The target was cytochrome c-552 from Thermus: MVRKRLMVGALLALGFWGVALAQDGAKLYSQYCSSCHQPTGLGIPNAFPALKGLDKLAQTDEGRVYLIRVVLFGLQGPLKVGNATYNGLMPGFGRQLSDAQVAALLNHVLSSFGNKNPKPITPEEVKKVRAKPVKPQDVAKGRP

The starting design was a 64-residue minibinder: QSKKELFKEAMRLNEESFENMLKEIIAKYGAETPEGKEKIKLKKEQFIEMVRIFPQKYREVLQQ

Co-folded model of the target and the binder:
């Protein structure tokens, strides 16, 4: 009795709560980010910024929201990254990527290229940000 | 090493990524299903947007 109900209950809960598919963040980076930010995450000088240091942004709620907005909605406008200023022009990928895929992609970036973010981005955080769309120009202006 | 060669490689990577993602969409969803057709359409739109970015960024880099 207990074995069957326990197994069925656990499977149903995990199965239906797992709307987000298991995702390979490295593969998603290769597919969506690598052409601009390069396989190394170094970007292209004066064109596409390096991805090091983003773990500092992920330490605050505001920084995490910013990172999610960039992936979902893109950004357009001036950005300071370190001592460099970029004319930001990055497409949004919110129409192509699920909440789980965005989380996996960001977690790959936030654990690569010299980043060491101890608190993974969750699909639930992505869902909340997706529900409040922001124009790319306002994403750029909102960079903490 | 040159700015020109960096952008050529970036464009090549973009094209390779696009082709690989189309193959994956077709393999997972099928080319003729409603979901497959929608994902292919979205991927083509994204590819076109990205192709427009590289000439703009290259011009900006040349003016530094």
């Amino acid at each position: 009795m207990v074995r069957k109900r326990l197994m069925v209950g656990a499977l149903l809960a995990l199965g239906f709560w797992g709307v987000a598919l298991a995702q390979d963040g490295a593969k998603l980076y290769s597919q969506y980010c690598s052409s601009c930010h390069q396989p190394t995450g170094l970007g292209i000088p004066n064109a596409f910024p390096a991805l090091k240091g983003l773990d500092k942004l992920a330490q605050t709620d505001e920084g995490r929201v910013y990172l999610i907005r960039v992936v979902l909605f893109g950004l357009q406008g001036p950005l300071k990254v370190g001592n460099a200023t970029y004319n930001g022009l990055m497409p949004g990928f919110g129409r192509q990527l699920s909440d789980a895929q965005v989380a996996a992609l960001l977690n790959h970036v936030l654990s690569s290229f010299g980043n060491k973010n101890p608190k993974p981005i969750t699909p639930e955080e992505v869902k909340k940000v997706r529900a409040k769309p922001v124009k790319p120009q306002d994403v750029a202006k909102g960079r903490p | 090493q040159s700015k020109k060669e960096l952008f050529k490689e970036a464009m090549r990577l973009n094209e390779e990524s696009f082709e690989n993602m189309l193959k994956e969409i077709i393999a997972k969803y099928g080319a003729e299903t409603p979901e497959g057709k929608e994902k292919i359409k979205l991927k083509k739109e994204q590819f076109i947007e990205m192709v427009r970015i590289f000439p703009q960024k290259y011009r900006e880099v040349l003016q530094q």

Two binder helices covered the site. Helix 1 ran from the target's Ile44 past Ser35 to Gln31 and Lys27. Helix 2 crossed a nonpolar target patch of Phe48, Leu89, Pro91 and Phe93, flanked by Arg95 and Asn87. All structures and binding outcomes here were predicted by computation, and none came from an assay. Each variant was built on and compared with the baseline, the best design up to that point.

## Variant 1: position 57

With tyrosine in place of Lys57, the binder underperformed badly in silico. This helix 2 lysine had hydrogen-bonded to the backbone of target Ala47 and Asn87 while resting against Ala47 and Phe48. The variant could not be placed reliably, but a rigid ring probably could not reproduce the reach of a slender, flexible donor.

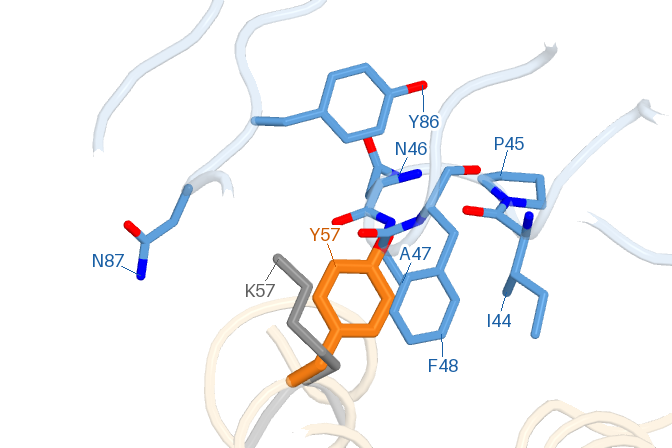
Tyrosine (orange) in place of Lys57 (gray), overlaid on the baseline pose near target Ala47, Phe48 and Asn87 (blue). Throughout, dashed lines are the polar contacts of just the one model drawn; the text goes by what most predictions agree on, which may be fewer bonds.

## Variant 2: positions 6, 14, 43 and 49

The calculation strongly disfavored phenylalanine in place of Leu6, combined with valine for Asn14, tyrosine for Lys43 and histidine for Glu49. Leu6 had lain against target Ile44 and Glu49 against target Pro91, while the other two only grazed the surface. No dependable complex emerged, and the loss could not be assigned to one mutation.

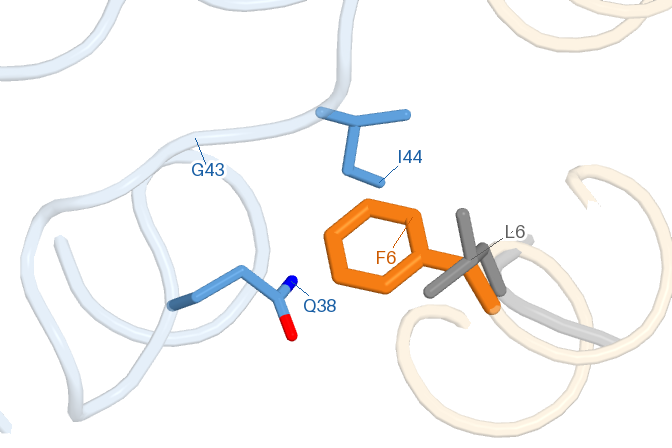
Phenylalanine in place of Leu6, overlaid on the baseline pose near target Gln38 and Ile44.

## Variant 3: position 45

Aspartate in place of Glu45 made the modelled interface deteriorate sharply. The glutamate, on helix 2, had formed a salt bridge with target Arg95. Aspartate keeps the charge but is one methylene shorter, so reach may have mattered, although the variant's position was too uncertain to confirm it.

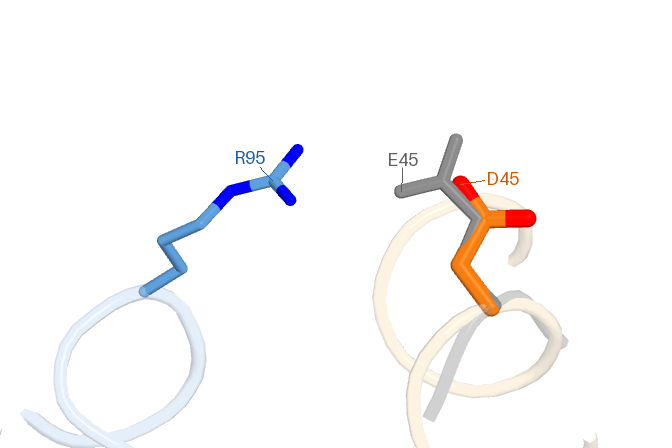
Aspartate in place of Glu45, overlaid on the baseline pose beside target Arg95.

## Variant 4: positions 46, 53 and 54

A variant with histidine in place of Gln46, tyrosine for Ile53 and tryptophan for Phe54 was predicted to bind far more weakly. On helix 2, Gln46 had met target Phe93, Ile53 target Phe48, Leu89 and Pro91, and Phe54 target Ser35, Cys36 and Phe48. Larger rings may have crowded this patch, but no trustworthy model showed how.

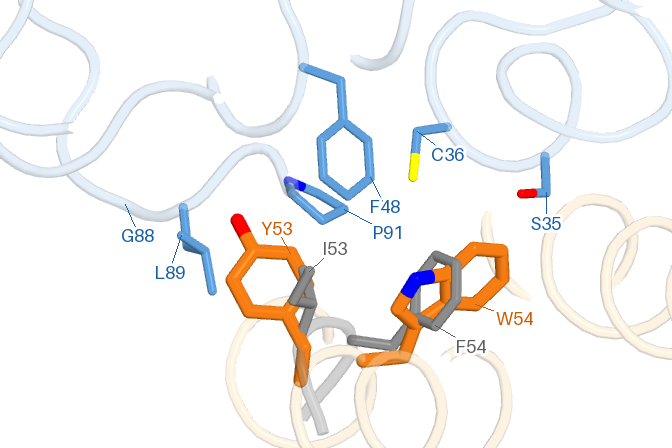
Tryptophan in place of Phe54 and tyrosine in place of Ile53, with target Cys36, Phe48 and Pro91.

## Variant 5: positions 54, 57 and 60

Leucine in place of Phe54, isoleucine for Lys57 and histidine for Glu60 together underperformed in silico. The new contacts were unresolved. Both Lys57 and Glu60 had hydrogen-bonded to target Asn87, and an isoleucine side chain cannot do so, which offered one possible explanation.

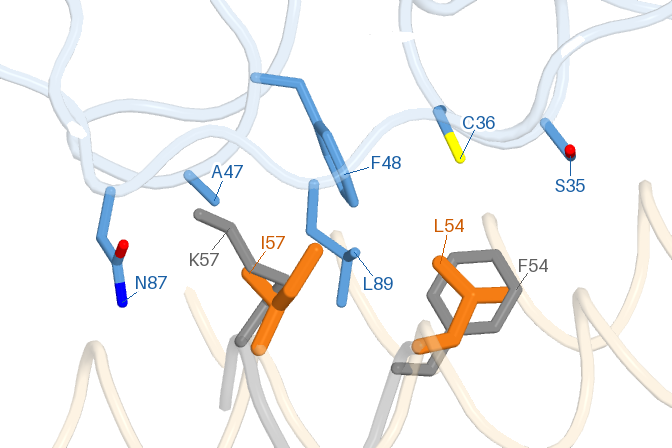
Isoleucine in place of Lys57 and leucine in place of Phe54, with target Cys36, Phe48 and Asn87.

## Variant 6: position 21

Glutamine in place of Met21 improved the modelled interface, and this variant became the baseline. The helix 1 methionine had leaned on target Gln31 and Tyr32. Glutamine stayed against Gln31 and added a hydrogen bond to its backbone, suggesting that an amide of similar length suited this polar edge.

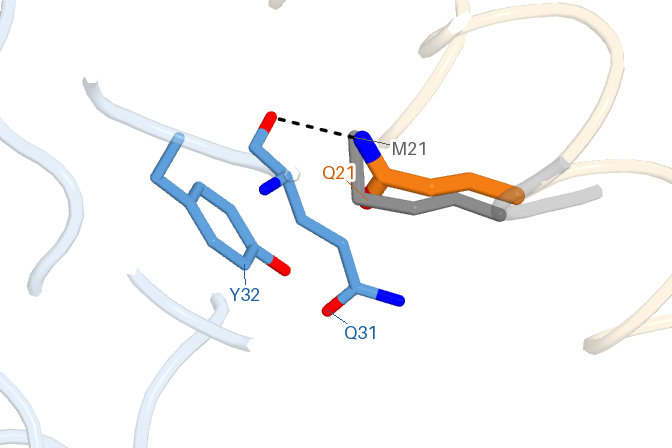
Glutamine in place of Met21, with target Gln31 and Tyr32.

## Variant 7: positions 24, 54, 57 and 61

Aspartate in place of Glu24, valine for Phe54, tyrosine for Lys57 and leucine for Val61 were heavily disfavored by the calculation. Glu24 had formed a salt bridge with target Lys27 and a hydrogen bond with Gln31, and Val61 had covered target Asn46 and Ala47. No clear binding mode remained. Tyrosine at 57, already damaging alone, may have been enough.

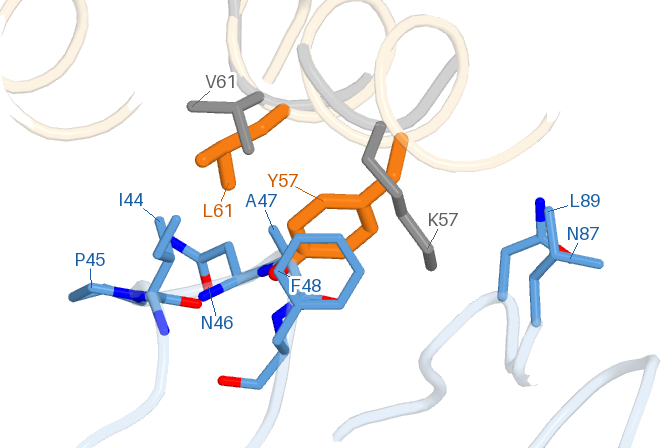
Tyrosine in place of Lys57 and leucine in place of Val61, overlaid on the baseline pose near target Asn46, Ala47 and Asn87.

## Variant 8: positions 10, 13, 21 and 46

Predicted binding weakened greatly with glutamine in place of Ala10, threonine for Leu13, leucine for Gln21 and phenylalanine for Gln46. Leu13 had rested on target Ser35 and Pro39, with Ala10 skimming the surface nearby. In this baseline, Gln21 and Gln46 hydrogen-bonded to target Gln31 and Gln96, respectively. Losing both amides may have contributed, though the variant's geometry was unsettled.

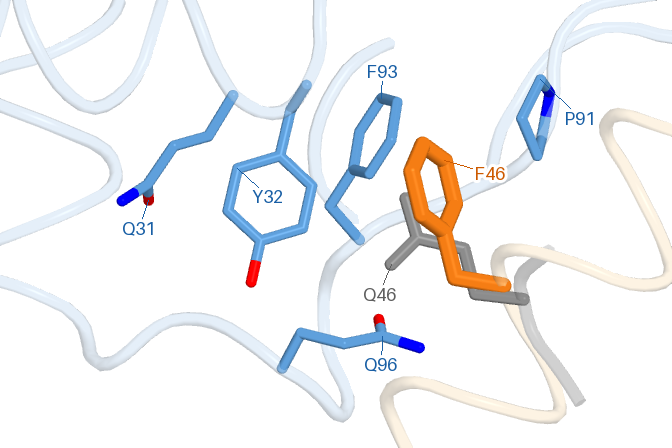
Phenylalanine in place of Gln46, with target Tyr32, Phe93 and Gln96.

## Variant 9: position 46

Methionine in place of Gln46 left predicted binding essentially unchanged, and the baseline stood. Methionine kept contact with target Phe93 and Gln96 but lost Tyr32 and the hydrogen bond to Gln96, while binder Asn14 settled against target Ser35. That hydrogen bond therefore seemed dispensable, or its loss was offset.

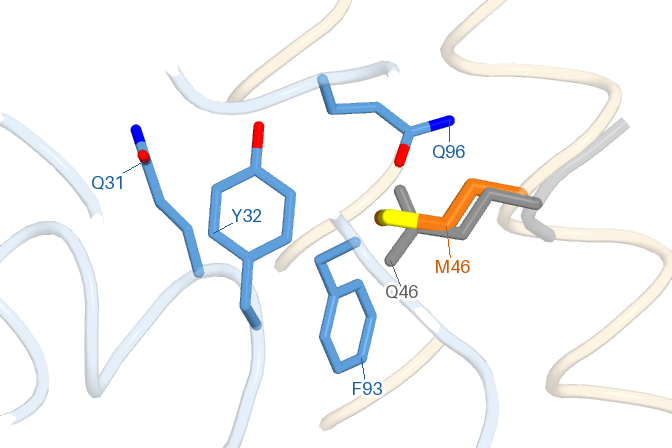
Methionine in place of Gln46, with target Tyr32, Phe93 and Gln96.

## Variant 10: positions 45, 49 and 53

The modelled interface deteriorated severely with aspartate in place of both Glu45 and Glu49 and methionine for Ile53. The original residues had engaged the target from Arg95 across Pro91 to Phe48. Their replacements could not be located with confidence, but shortening Glu45 had already been costly alone and was a likely contributor.

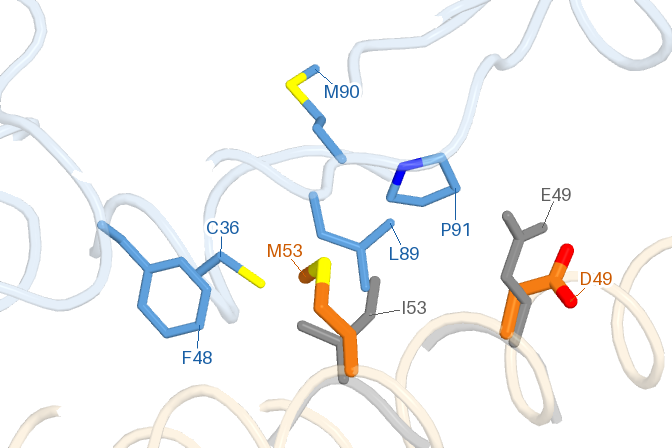
Methionine in place of Ile53 and aspartate in place of Glu49, with target Phe48, Leu89 and Pro91.

## Variant 11: positions 46, 49, 60 and 64

Isoleucine in place of Gln46, phenylalanine for Glu49, serine for Glu60 and methionine for Gln64 underperformed by a wide margin in silico. No credible arrangement was found. Serine may have fallen short of target Asn87, or phenylalanine may have crowded target Pro91. The terminal Gln64 had only brushed target Asn46.

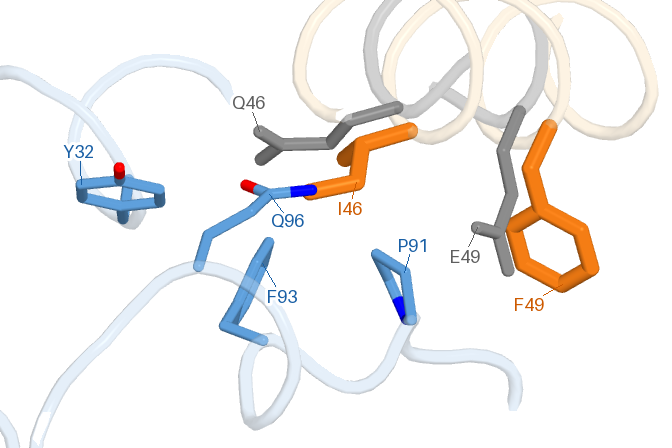
Isoleucine in place of Gln46 and phenylalanine in place of Glu49, overlaid on the baseline pose near target Pro91 and Phe93.

## Variant 12: position 21

With lysine in place of Gln21, the design was predicted to bind more weakly. Lysine still touched and hydrogen-bonded to target Gln31, but no longer through that residue's backbone. Binder Ser17 also lost its bond to this backbone, while binder Lys43 switched to it from target Tyr32. The longer, charged side chain apparently disturbed a shared polar network.

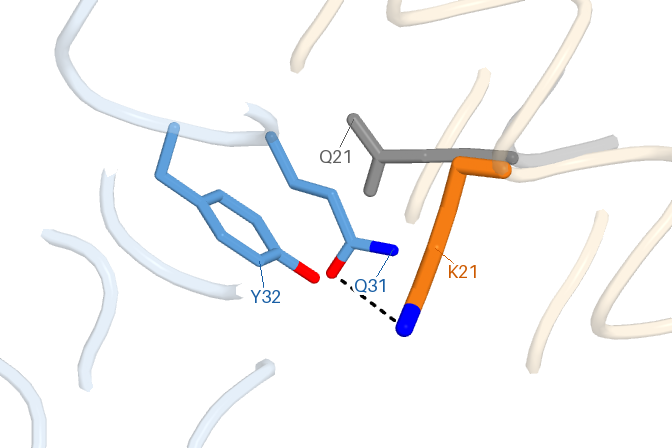
Lysine in place of Gln21, with target Gln31 and Tyr32.

## Variant 13: position 6

Phenylalanine in place of Leu6, now alone, was strongly disfavored by the calculation. Leucine had sat against target Ile44, whereas the variant had no well-defined placement. This loop seemed to accommodate a branched aliphatic group better than a broad ring, which could also have accounted for variant 2.

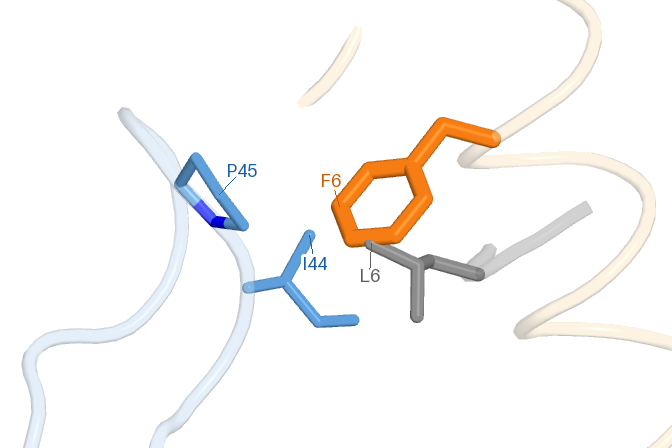
Phenylalanine in place of Leu6, with target Ile44 and Pro45.

## Variant 14: position 60

Glutamine in place of Glu60 underperformed in silico. Glutamate had lain against target Asn87 and hydrogen-bonded to it, but glutamine made only glancing contact. Since the two are nearly equal in size, the carboxylate's strength as a hydrogen-bond acceptor probably mattered.

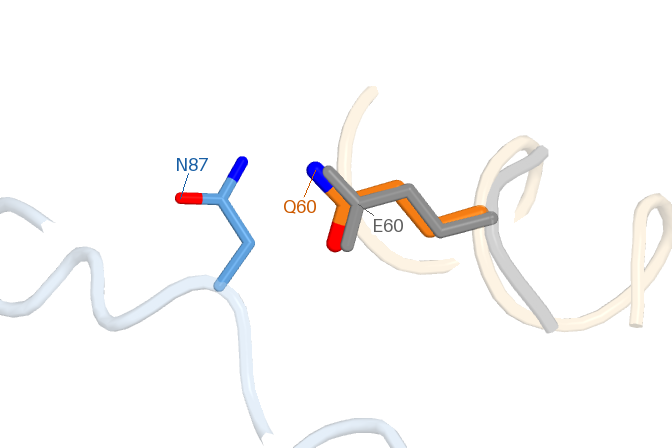
Glutamine in place of Glu60, with target Asn87.

## Variant 15: positions 9, 46, 54 and 56

Glutamine in place of Glu9, methionine for Gln46, isoleucine for Phe54 and leucine for Gln56 outperformed the baseline in silico, and all four were carried forward. Position 9 on helix 1, previously without a steady partner, gained a hydrogen bond to target Gln38. Met46 lay on target Pro91 and Phe93, a plausible match for its nonpolar chain. Ile54 kept target Cys36 but gave up Ser35 and Phe48, and Leu56 scarcely reached target Leu89. No single mutation could be credited, and Met46 alone had been neutral.

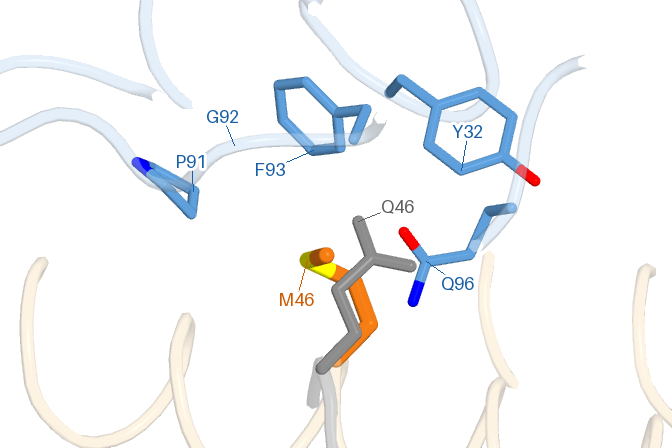
Methionine in place of Gln46, with target Pro91, Gly92 and Phe93.

## Variant 16: position 7

Leucine in place of Phe7 caused a steep deterioration of the modelled interface. The helix 1 ring had spanned target Ile44 and Ala47, whereas leucine reached only Ile44. Bridging both loop residues appeared to need the larger side chain.

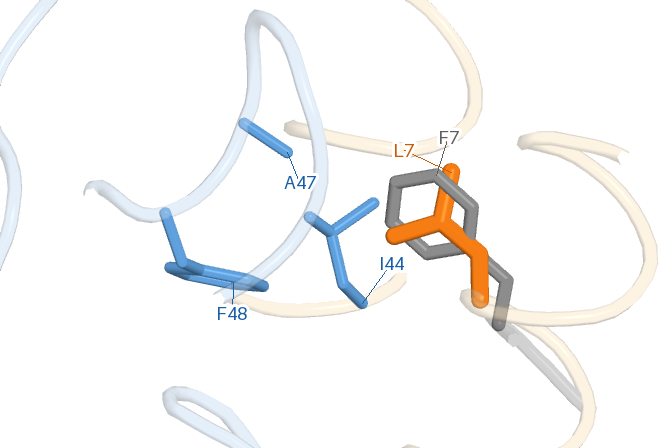
Leucine in place of Phe7, with target Ile44, Ala47 and Phe48.

## Variant 17: positions 41, 43 and 63

The calculation favored glutamate in place of Lys41, alanine for Lys43 and asparagine for Gln63, and these helix 2 mutations were kept. None of the new residues touched the target steadily, and the hydrogen bond from Lys43 to target Tyr32 disappeared. Elsewhere, binder Ser17, Gln21 and Leu42 gained packing against target Gln31, Tyr32 and Arg95, respectively. The helices may have seated more closely, but contacts at the mutated positions did not explain the gain.

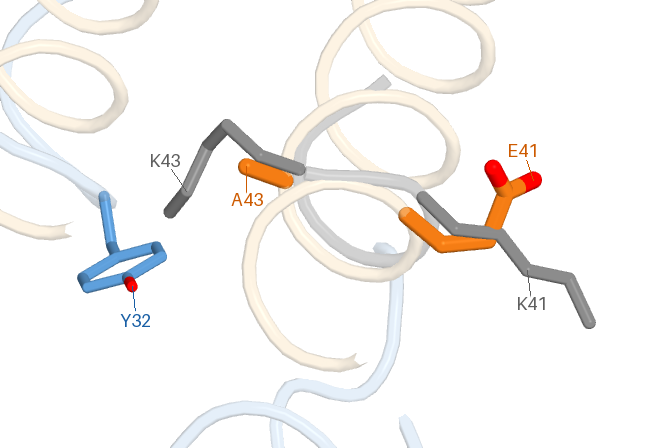
Alanine in place of Lys43 and glutamate in place of Lys41, with target Tyr32.

## What the predictions favored

Variant 17 was the best overall, with a confidently modelled interface, and it far outperformed the starting design in silico. It carried the mutations of variants 6, 15 and 17: QSKKELFKQAMRLNEESFENQLKEIIAKYGAETPEGKEKIELAKEMFIEMVRIIPLKYREVLNQ

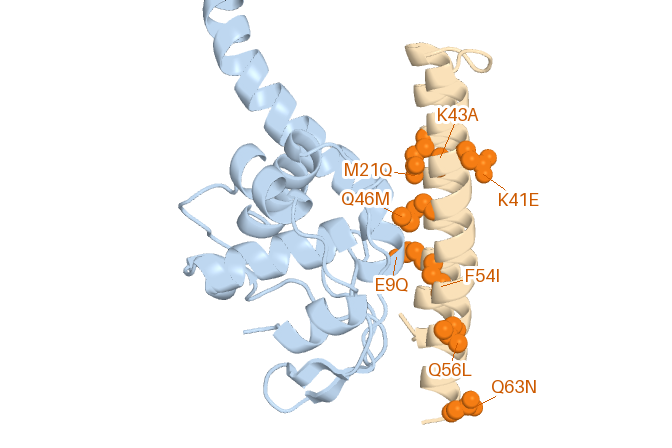
The final complex, with the target pale blue, the binder pale orange and side chains that differ from the start as orange spheres.

On helix 1, the predictions favored aliphatic Leu6 and aromatic Phe7 against the target loop around Ile44. Beside target Gln31 they preferred glutamine at binder position 21 to methionine or lysine, although its backbone hydrogen bond was absent from the final model. Binder Gln9, Ser17 and Glu24 supplied polar contacts that were never tested singly.

On helix 2, Met46, Met50, Ile53 and Ile54 covered the target's nonpolar patch and neighboring Cys36, with some latitude at positions 46 and 54. Around them, the calculation favored long, charged side chains: Glu45 for target Arg95, and Lys57 and Glu60 for target Asn87.

The changes to avoid, by these predictions, were a ring at binder position 6 or 57, a smaller side chain at 7, a positive charge at 21, a shorter acid at 45 and a neutral amide at 60.